# An antibody Fv against a Streptomyces carrier domain

The target was a carrier domain-containing protein from Streptomyces, possibly a single domain of the full protein. Its binding site spanned helices and adjoining loops, with both hydrophobic and acidic side chains exposed.

Target sequence: MKVSTQDQVAEVWRELLELDAVAVDQDFFELGGHSMLAVQVLYRLTEVTGVELALEDFFELGTIEEVAAELDRQRADRPAAELVFEGEL

Starting Fv: VH: QVQLQESGPGLVKPSETLSLTCTVSGGSVSSDQWSWIRQPPGKGLEWIGYILLPLYTNYNPSLKSRVTISVDTAKNQFSLNLNSVTAADTAVYYCARLGEYDTGRGWVPFSMDVWGQGTPVTVSS VL: DIVMTQSPLSLPVTPGEPASMSCRSSQSLFRKRFGNTLDWYLQKPGQSPQLLIYLVSNRESGVSDRFSGSGSGTNFTLKISRVEAEDVGVYYCMQSSFFSPTFGPGTKVDIK

Predicted starting complex, target first:
């Protein structure tokens, strides 16, 4: 079974914000996020999803669901070779 | 209270690398975000780049190919390297701290709330 | 790149009177998550720049309430309600809404 992008992002939120549960529409910065922590989130998201999100996009998006949707959008734009790789799972 | 002091050579030859260091006192280089800014003689301010910790750098597009900003936690310093300098790189160089301000909806780390004294650098044969 | 412009570039002032200067951006600085991120810095003669106003209208700690900032989108204003001799210097606006800060060219304030 594949973990959804939204589930991956939610786990990063819980881990780095040290929260048991978070709603997917709660703003990262309202949950106690700050610039130093946002940088750590970006590195963690790249590691987990394979997609590198720009810092300014992260600040504009702000929520698990918005970040996950953008990561999915950028993944869909990847070269065909990467799409074949994902199909092997 | 955080204080910043630039140091480095005041004269650099063309084509060489300009290396500057900013010493942080009254705080930890690991606790904040840092920027370099320069001011050519008689001209305005030009942002060079910043480093957000643990390690995210962003540089002025006009300088990006030549610039590196780094941190030395053991010495409590951050540094600027600018490669392949020309006379156009003659300026006073400032280091600064990026302040973080709660906007009510998020944080923006791009106000320079503490500045060093500035160090003049001349690029000349 | 976001281009910042300022007017006037030179502003002669009379102590005791109000002063006003403007800053304009090549595109709107408004971002839905954090609004406009426009700062004002003052560089007094022979000194380093100092932060005066952040996030359009907030005075930095220790800044006189004679200074006020306002504006949105592409147009921003800094006002001094009563100019004092210590206000002489160059005033720079700076945007960071697009995460690569750019400064305006400065407004030089001098006593007439």
């Amino acid at each position: 079974m594949k973990v959804s992008t939204q589930d991956q992002v939610a786990e990063v939120w819980r881990e780095l914000l040290e929260l048991d549960a978070v709603a997917v529409d709660q703003d990262f910065f309202e949950l106690g996020g700050h610039s130093m922590l946002a940088v750590q989130v970006l590195y963690r998201l790249t590691e987990v999803t394979g997609v590198e999100l720009a810092l300014e996009d992260f600040f504009e998006l702000g929520t698990i669901e918005e970040v996950a949707a953008e990561l999915d959008r950028q993944r869909a734009d990847r070269p065909a070779a990467e799409l074949v790789f994902e199909g092997e799972l | 209270q955080v204080q910043l002091q630039e140091s480095g050579p005041g004269l650099v030859k063309p084509s060489e690398t300009l290396s500057l260091t900013c010493t942080v006192s009254g705080g930890s280089v690991s606790s904040d975000q840092w920027s370099w800014i320069r001011q050519p003689p008689g001209k305005g301010l030009e942002w060079i780049g910043y480093i957000l910790l643990p390690l995210y750098t962003n540089y002025n597009p006009s300088l990006k190919s030549r610039v590196t900003i780094s941190v030395d936690t053991a010495k409590n310093q951050f540094s600027l390297n600018l490669n392949s300098v020309t006379a156009a790189d003659t300026a006073v160089y400032y280091c600064a701290r990026l302040g973080e301000y709660d906007t009510g909806r998020g944080w923006v780390p791009f106000s320079m709330d503490v500045w060093g004294q500035g160090t003049p650098v001349t690029v000349s044969s | 790149d976001i281009v910042m412009t300022q007017s006037p570039l030179s502003l002669p002032v009379t102590p005791g009177e109000p002063a006003s200067m403007s800053c304009r951006s090549s595109q709107s600085l408004f971002r839905k998550r954090f609004g406009n991120t426009l700062d004002w810095y003052l560089q007094k003669p022979g000194q380093s720049p100092q932060l005066l106003i952040y996030l359009v209208s907030n005075r930095e700690s220790g800044v006189s309430d004679r200074f006020s900032g306002s504006g949105s989108g592409t147009n921003f204003t800094l006002k001094i309600s009563r100019v004092e001799a210590e206000d002489v210097g160059v005033y720079y606006c700076m945007q960071s809404s697009f995460f690569s800060p750019t400064f305006g060219p400065g407004t030089k304030v001098d006593i007439k």

HC and LC mark residues of the binder's heavy and light chains, numbered sequentially along each chain, and residues without a chain label belong to the target. All structures and effects on binding were predicted from computer models, and none was measured.

## CDR-H2 and the surface around V39

The first mutant combined HC S31->A, HC D32->G and HC L55->Y, and the modelled interface was essentially unchanged. Neither CDR-H1 position had a steady contact before or after. HC L55 had formed a backbone hydrogen bond to Y43, whereas the tyrosine only grazed V39. The starting design was retained.

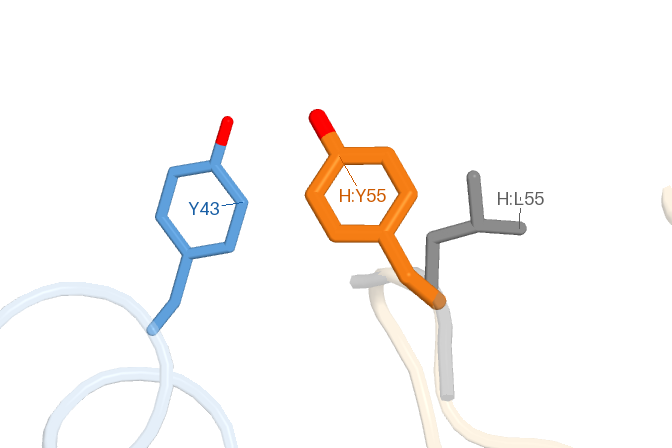
HC L55->Y is shown near Y43, with the old side chain in gray, the new one in orange and target residues in blue. These views use one predicted model apiece and draw its polar contacts as dashes; the text goes by what most predictions agree on, which may be fewer bonds.

With HC L52->I, HC S111->G, LC K32->R and LC F98->H, the modelled interface improved. HC L52 had packed against V39 alone, while the branched isoleucine also reached S35 and M36. LC K32 had only brushed E60, but arginine hydrogen-bonded with it through backbone atoms and formed a salt bridge with E66. HC G111 stayed clear of the target, and LC H98 touched E56 as lightly as its predecessor. Closer packing and the new charge pair were plausible causes, though neither was isolated. This became the best design so far, with all four edits carried forward.

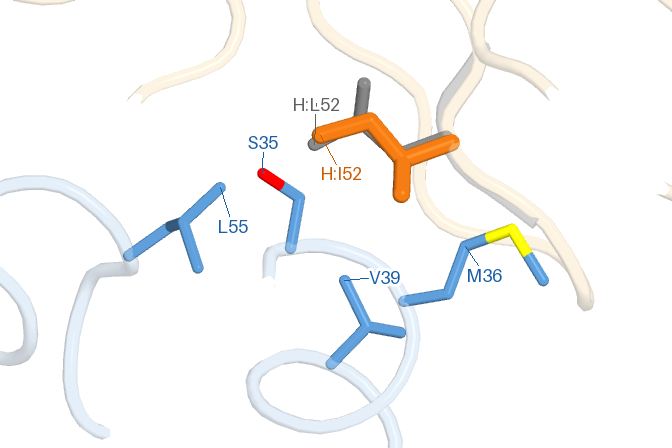
HC L52->I is shown with target residues S35, M36, V39 and L55.

## The light-chain loops and the acidic patch

HC S30->G, LC R32->F, LC F34->W and LC F99->L together caused the modelled interface to deteriorate sharply. LC F32 kept a backbone hydrogen bond to E60 but, being uncharged, could not pair with E66. LC L99 packed on E56 and F59 without reaching L55. LC W34 still lay against F59, and HC G30 still skimmed M36. The lost salt bridge may have contributed, and the edits were dropped.

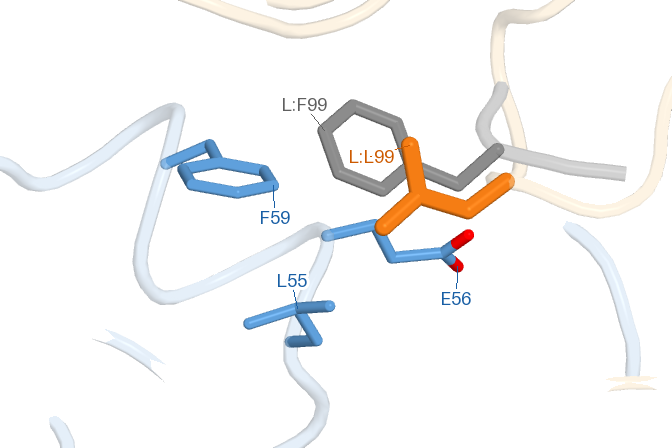
LC F99->L is shown beside L55, E56 and F59.

A large deterioration of the modelled interface followed HC E100->Y, LC R32->K and LC R33->I. HC Y100 lost the glutamate's hydrogen bond to S35, and LC K32 no longer paired with E66. LC R33 had formed a salt bridge with D27 and a hydrogen bond to the L61 backbone, whereas isoleucine merely packed on E60. The pose shifted, and HC I52 left S35 and V39. Removing polar anchors from both chains probably explained why this mutant was rejected.

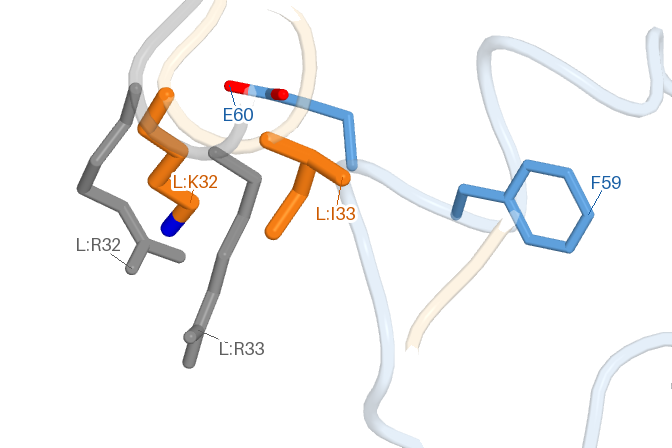
LC R33->I and LC R32->K are shown near F59 and E60, with the old binder laid onto the new pose.

The next mutant carried HC W107->F, LC R31->H, LC R32->K and LC R33->Y, and its modelled interface deteriorated. LC R31 had formed salt bridges with E56 and E60, while histidine packed on F59. LC Y33 hydrogen-bonded to D27 and packed on F29 and F59, and HC F107 gained a backbone hydrogen bond to S35. These contacts apparently did not compensate for the salt bridges lost across CDR-L1. The pose moved, and the edits were not kept.

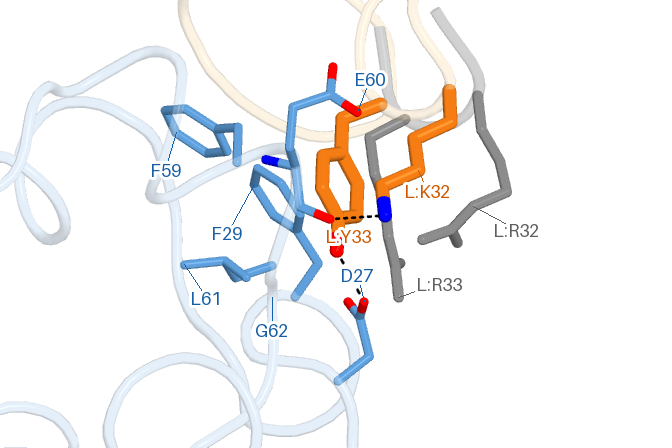
LC R33->Y and LC R32->K are shown with D27, F29, F59, E60 and L61, the old binder being superposed on the new pose.

The modelled interface deteriorated with HC Q33->V, HC G106->M, LC R31->Y and LC F99->M, which were discarded. LC Y31 packed on E60 but offered no charge to either glutamate. LC M99 retained F59 while losing L55 and E56, and HC V33 only grazed S35. HC M106 added packing on F29 and E30, seemingly too little to offset the light-chain losses.

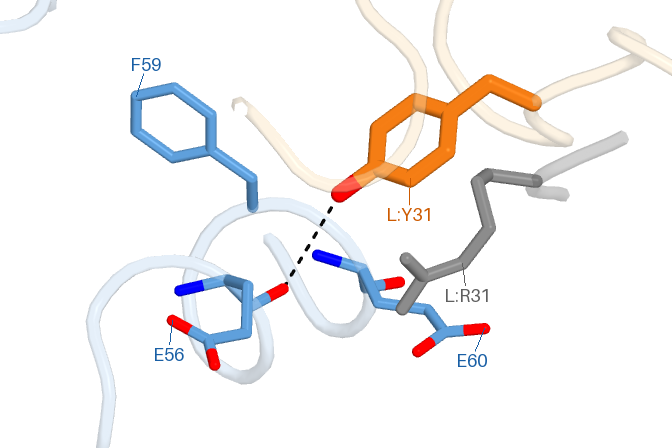
LC R31->Y is shown beside E56, F59 and E60.

Combining LC R32->K, LC R33->G and LC F99->R made the modelled interface deteriorate. LC G33 had no steady contact, and LC K32 lacked the salt bridge to E66. LC R99 hardly touched E56 and gave up the packing on L55 and F59. Positive charge therefore seemed useful only where it could pair with an acid. The best design so far stood.

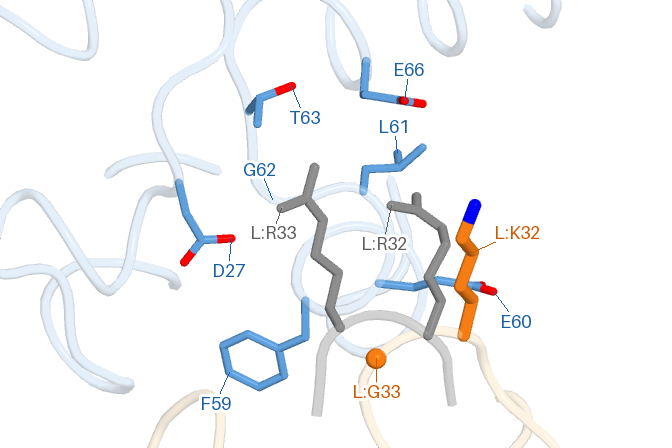
LC R33->G and LC R32->K are shown with D27, E60, L61 and E66.

For HC I52->E, HC Y56->H, LC R33->K and LC F34->W, the modelled interface deteriorated severely. No reliable pose emerged, so the new contacts were unknown. A glutamate may have been ill suited to the surface of M36 and V39 that HC I52 had covered, and lysine has fewer hydrogen-bonding groups than LC R33. Neither explanation could be separated from the aromatic edits, and the mutant was set aside.

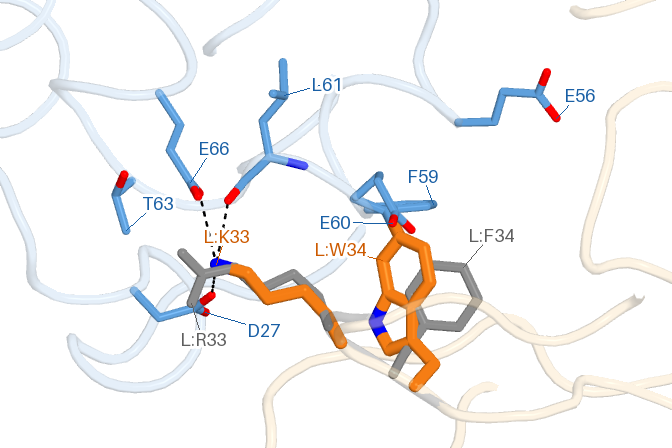
LC R33->K and LC F34->W are shown with D27, F59, E60, L61 and E66.

## The CDR3 loops and F59

HC P54->I, HC R105->A, LC S97->Y and LC F99->N produced a steep deterioration of the modelled interface and were rejected. LC N99 packed on E56 and formed a backbone hydrogen bond to it, but lost L55 and F59. HC I54 gave up the proline's light contact with V39 and Q40, while HC A105 and LC Y97 remained marginal. HC I52 also lost S35, and HC V108 lost F59. A small polar side chain was probably a poor cover for the hydrophobic patch at L55 and F59.

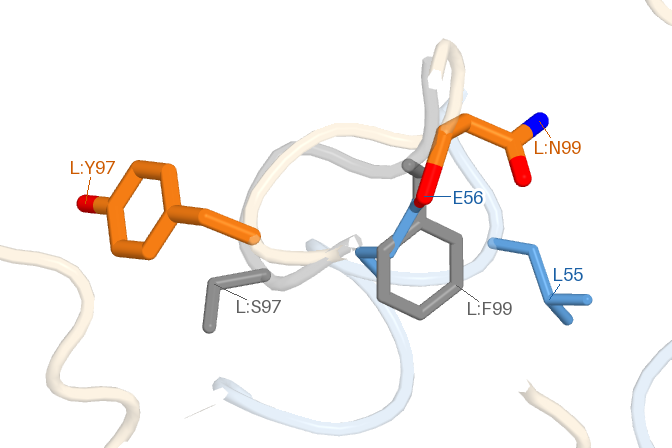
LC F99->N and LC S97->Y are shown near L55 and E56, with the old binder overlaid on the new pose.

When HC W107->Y, HC V108->F and LC R33->Y were introduced, the modelled interface deteriorated. HC F108 added E56 to the valine's packing on F59, and HC Y107 made only glancing contacts. LC Y33 packed on E60 without the arginine's bonds to D27 and L61. The pose shifted, taking HC I52 off S35 and M36, and HC P109 off F59. The result, which was not carried forward, again suggested a need for LC R33.

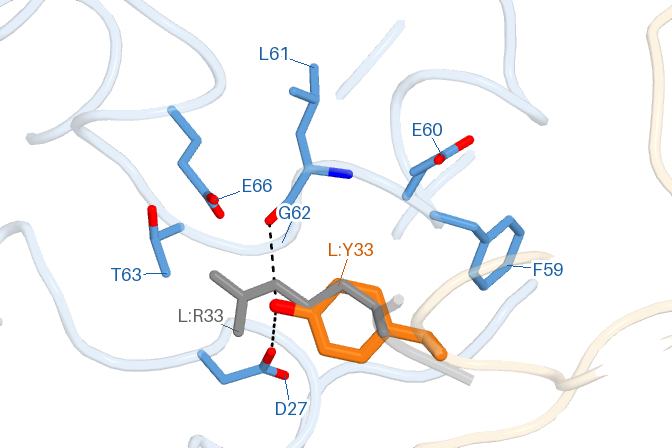
LC R33->Y is shown with D27, F59, E60, L61 and E66.

## The surfaces around L55 and M36

HC Y56->D, LC F34->A, LC S97->A and LC H98->R left the modelled interface about level. HC D56 still packed on V39 and L55, so a ring appeared dispensable there. LC A34 lost F59 and LC A97 lost a faint touch on E56, whereas LC R98 gained a salt bridge with E56. Gain and loss may have cancelled, and the best design so far was retained.

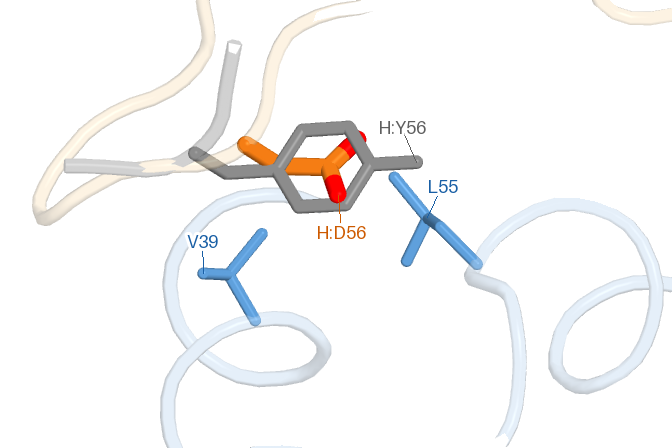
HC Y56->D is shown against target residues V39 and L55.

HC S31->P, HC D32->G and HC G106->A had no appreciable effect on the modelled interface. HC P31 packed on M36 and HC A106 on F29, where their predecessors had made only light contact, and HC G32 still brushed M36. This extra packing at the rim seemed to count for little, and the edits were not adopted.

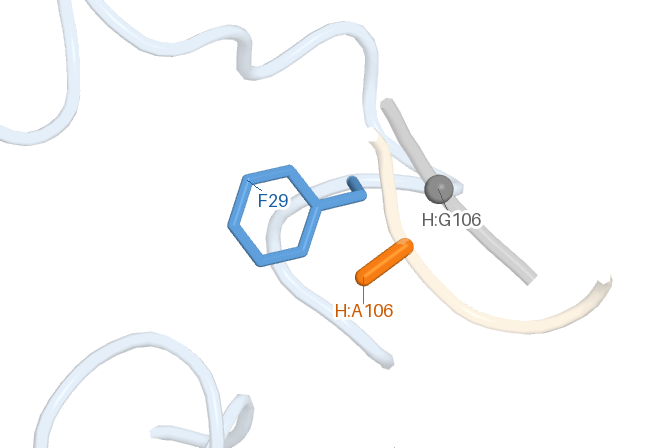
HC G106->A is shown next to F29.

The modelled interface deteriorated greatly with HC L53->M, HC Y56->L, LC R31->N and LC F99->Y. The binder could not be placed with confidence, and the mutant was dropped. Asparagine removed the charge that LC R31 had presented to E56 and E60, and LC Y99 added a hydroxyl to a ring that had packed on L55 and F59. Either might have mattered, although the CDR-H2 edits could not be excluded.

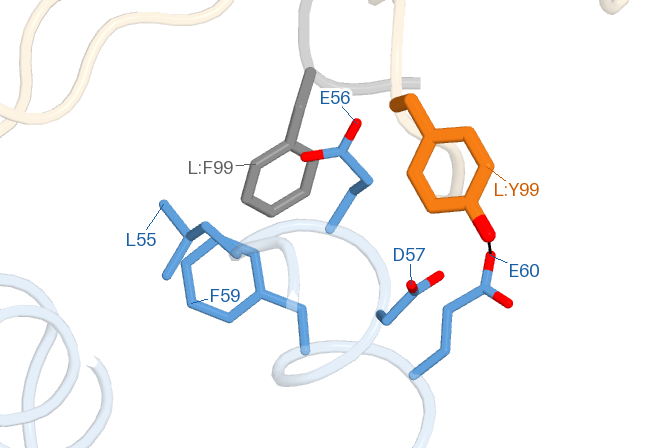
LC F99->Y is shown with target residues L55, E56, D57, F59 and E60.

## The heavy-chain contact with S35

HC Q33->R, HC E100->P and LC R31->I led to a major deterioration of the modelled interface and were discarded. No dependable pose was obtained. Proline could not reproduce the side-chain hydrogen bond from HC E100 to S35, nor isoleucine the salt bridges of LC R31. HC R33 also put a long, charged group where glutamine had skimmed S35 and M36. Any of these could have been responsible.

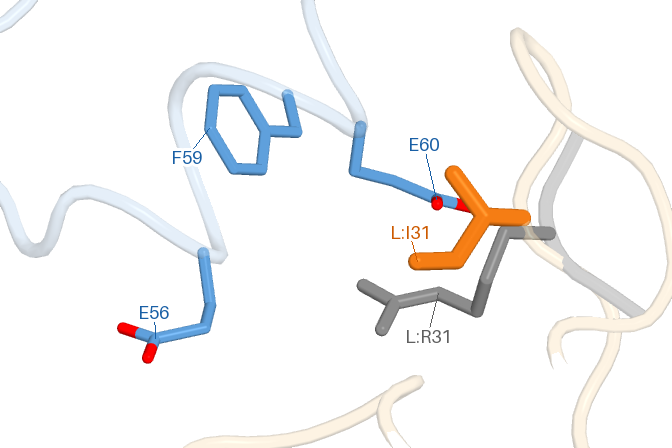
LC R31->I is shown near E56, F59 and E60.

With HC E100->D, HC D102->K and LC F99->L, the modelled interface improved, and all three edits were kept. The shorter HC D100 hydrogen-bonded to both the side chain and the backbone of S35 and packed against it. HC K102, like the aspartate before it, had no steady contact. LC L99 preserved the packing on L55, E56 and F59, so leucine alone was unlikely to explain the earlier failure that included it. HC W107 gained a backbone hydrogen bond with F29 and HC Q33 packed on M36, while HC V108 lost F59 and LC R32 and LC R33 each loosened at E60. The closer fit at S35 was a plausible cause, but it was not tested alone.

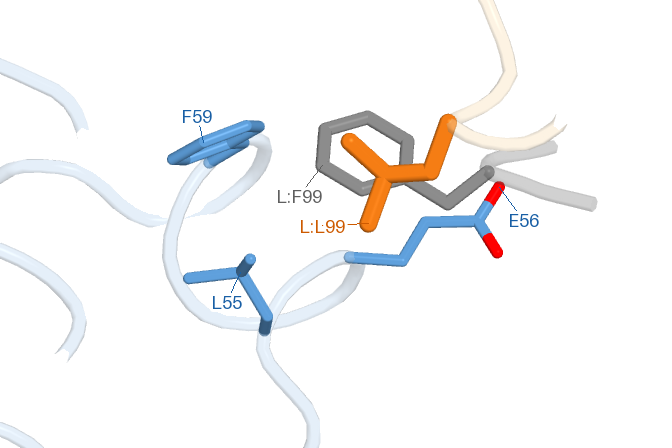
LC F99->L is shown with target residues L55, E56 and F59.

## The final design and the target's preferences

This last mutant was the best overall. Its interface was predicted with confidence and was greatly improved over the start.

Final Fv: VH: QVQLQESGPGLVKPSETLSLTCTVSGGSVSSDQWSWIRQPPGKGLEWIGYIILPLYTNYNPSLKSRVTISVDTAKNQFSLNLNSVTAADTAVYYCARLGDYKTGRGWVPFGMDVWGQGTPVTVSS VL: DIVMTQSPLSLPVTPGEPASMSCRSSQSLFRRRFGNTLDWYLQKPGQSPQLLIYLVSNRESGVSDRFSGSGSGTNFTLKISRVEAEDVGVYYCMQSSHLSPTFGPGTKVDIK

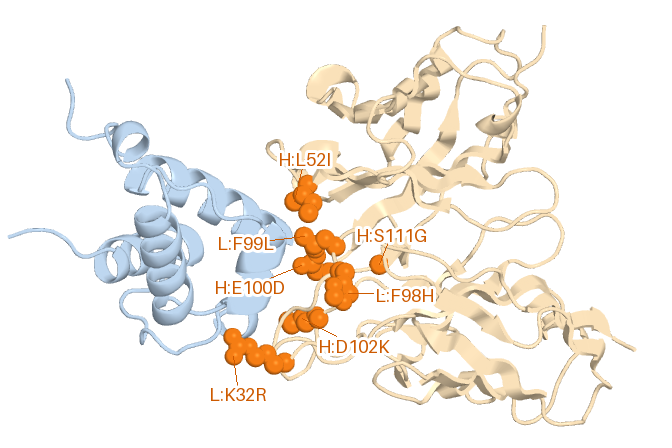
The final complex is shown with the target in pale blue, the binder in pale orange and the side chains that differ from the start as orange spheres.

The predictions favored arginines at LC positions 31, 32 and 33, facing D27, E60, E66 and the backbone of E60 and L61. They also favored a hydrophobic leucine or phenylalanine at LC 99 over L55 and F59, isoleucine at HC 52 against S35, M36 and V39, and an acid at HC 100, preferably aspartate, bonded to S35. HC W107 near F29, HC P109 and LC F34 on F59, and HC P54, HC L55 and HC Y56 around V39 and Y43 supported these contacts.

Because edits came in groups, each preference was an inference. The clearest thing to avoid was replacing a CDR-L1 arginine, since the modelled interface deteriorated in every mutant that did so, even with lysine. Polar residues at LC 99, glutamate at HC 52, and tyrosine or proline at HC 100 also appeared only in poorer designs, while extra packing at the rim brought no predicted gain.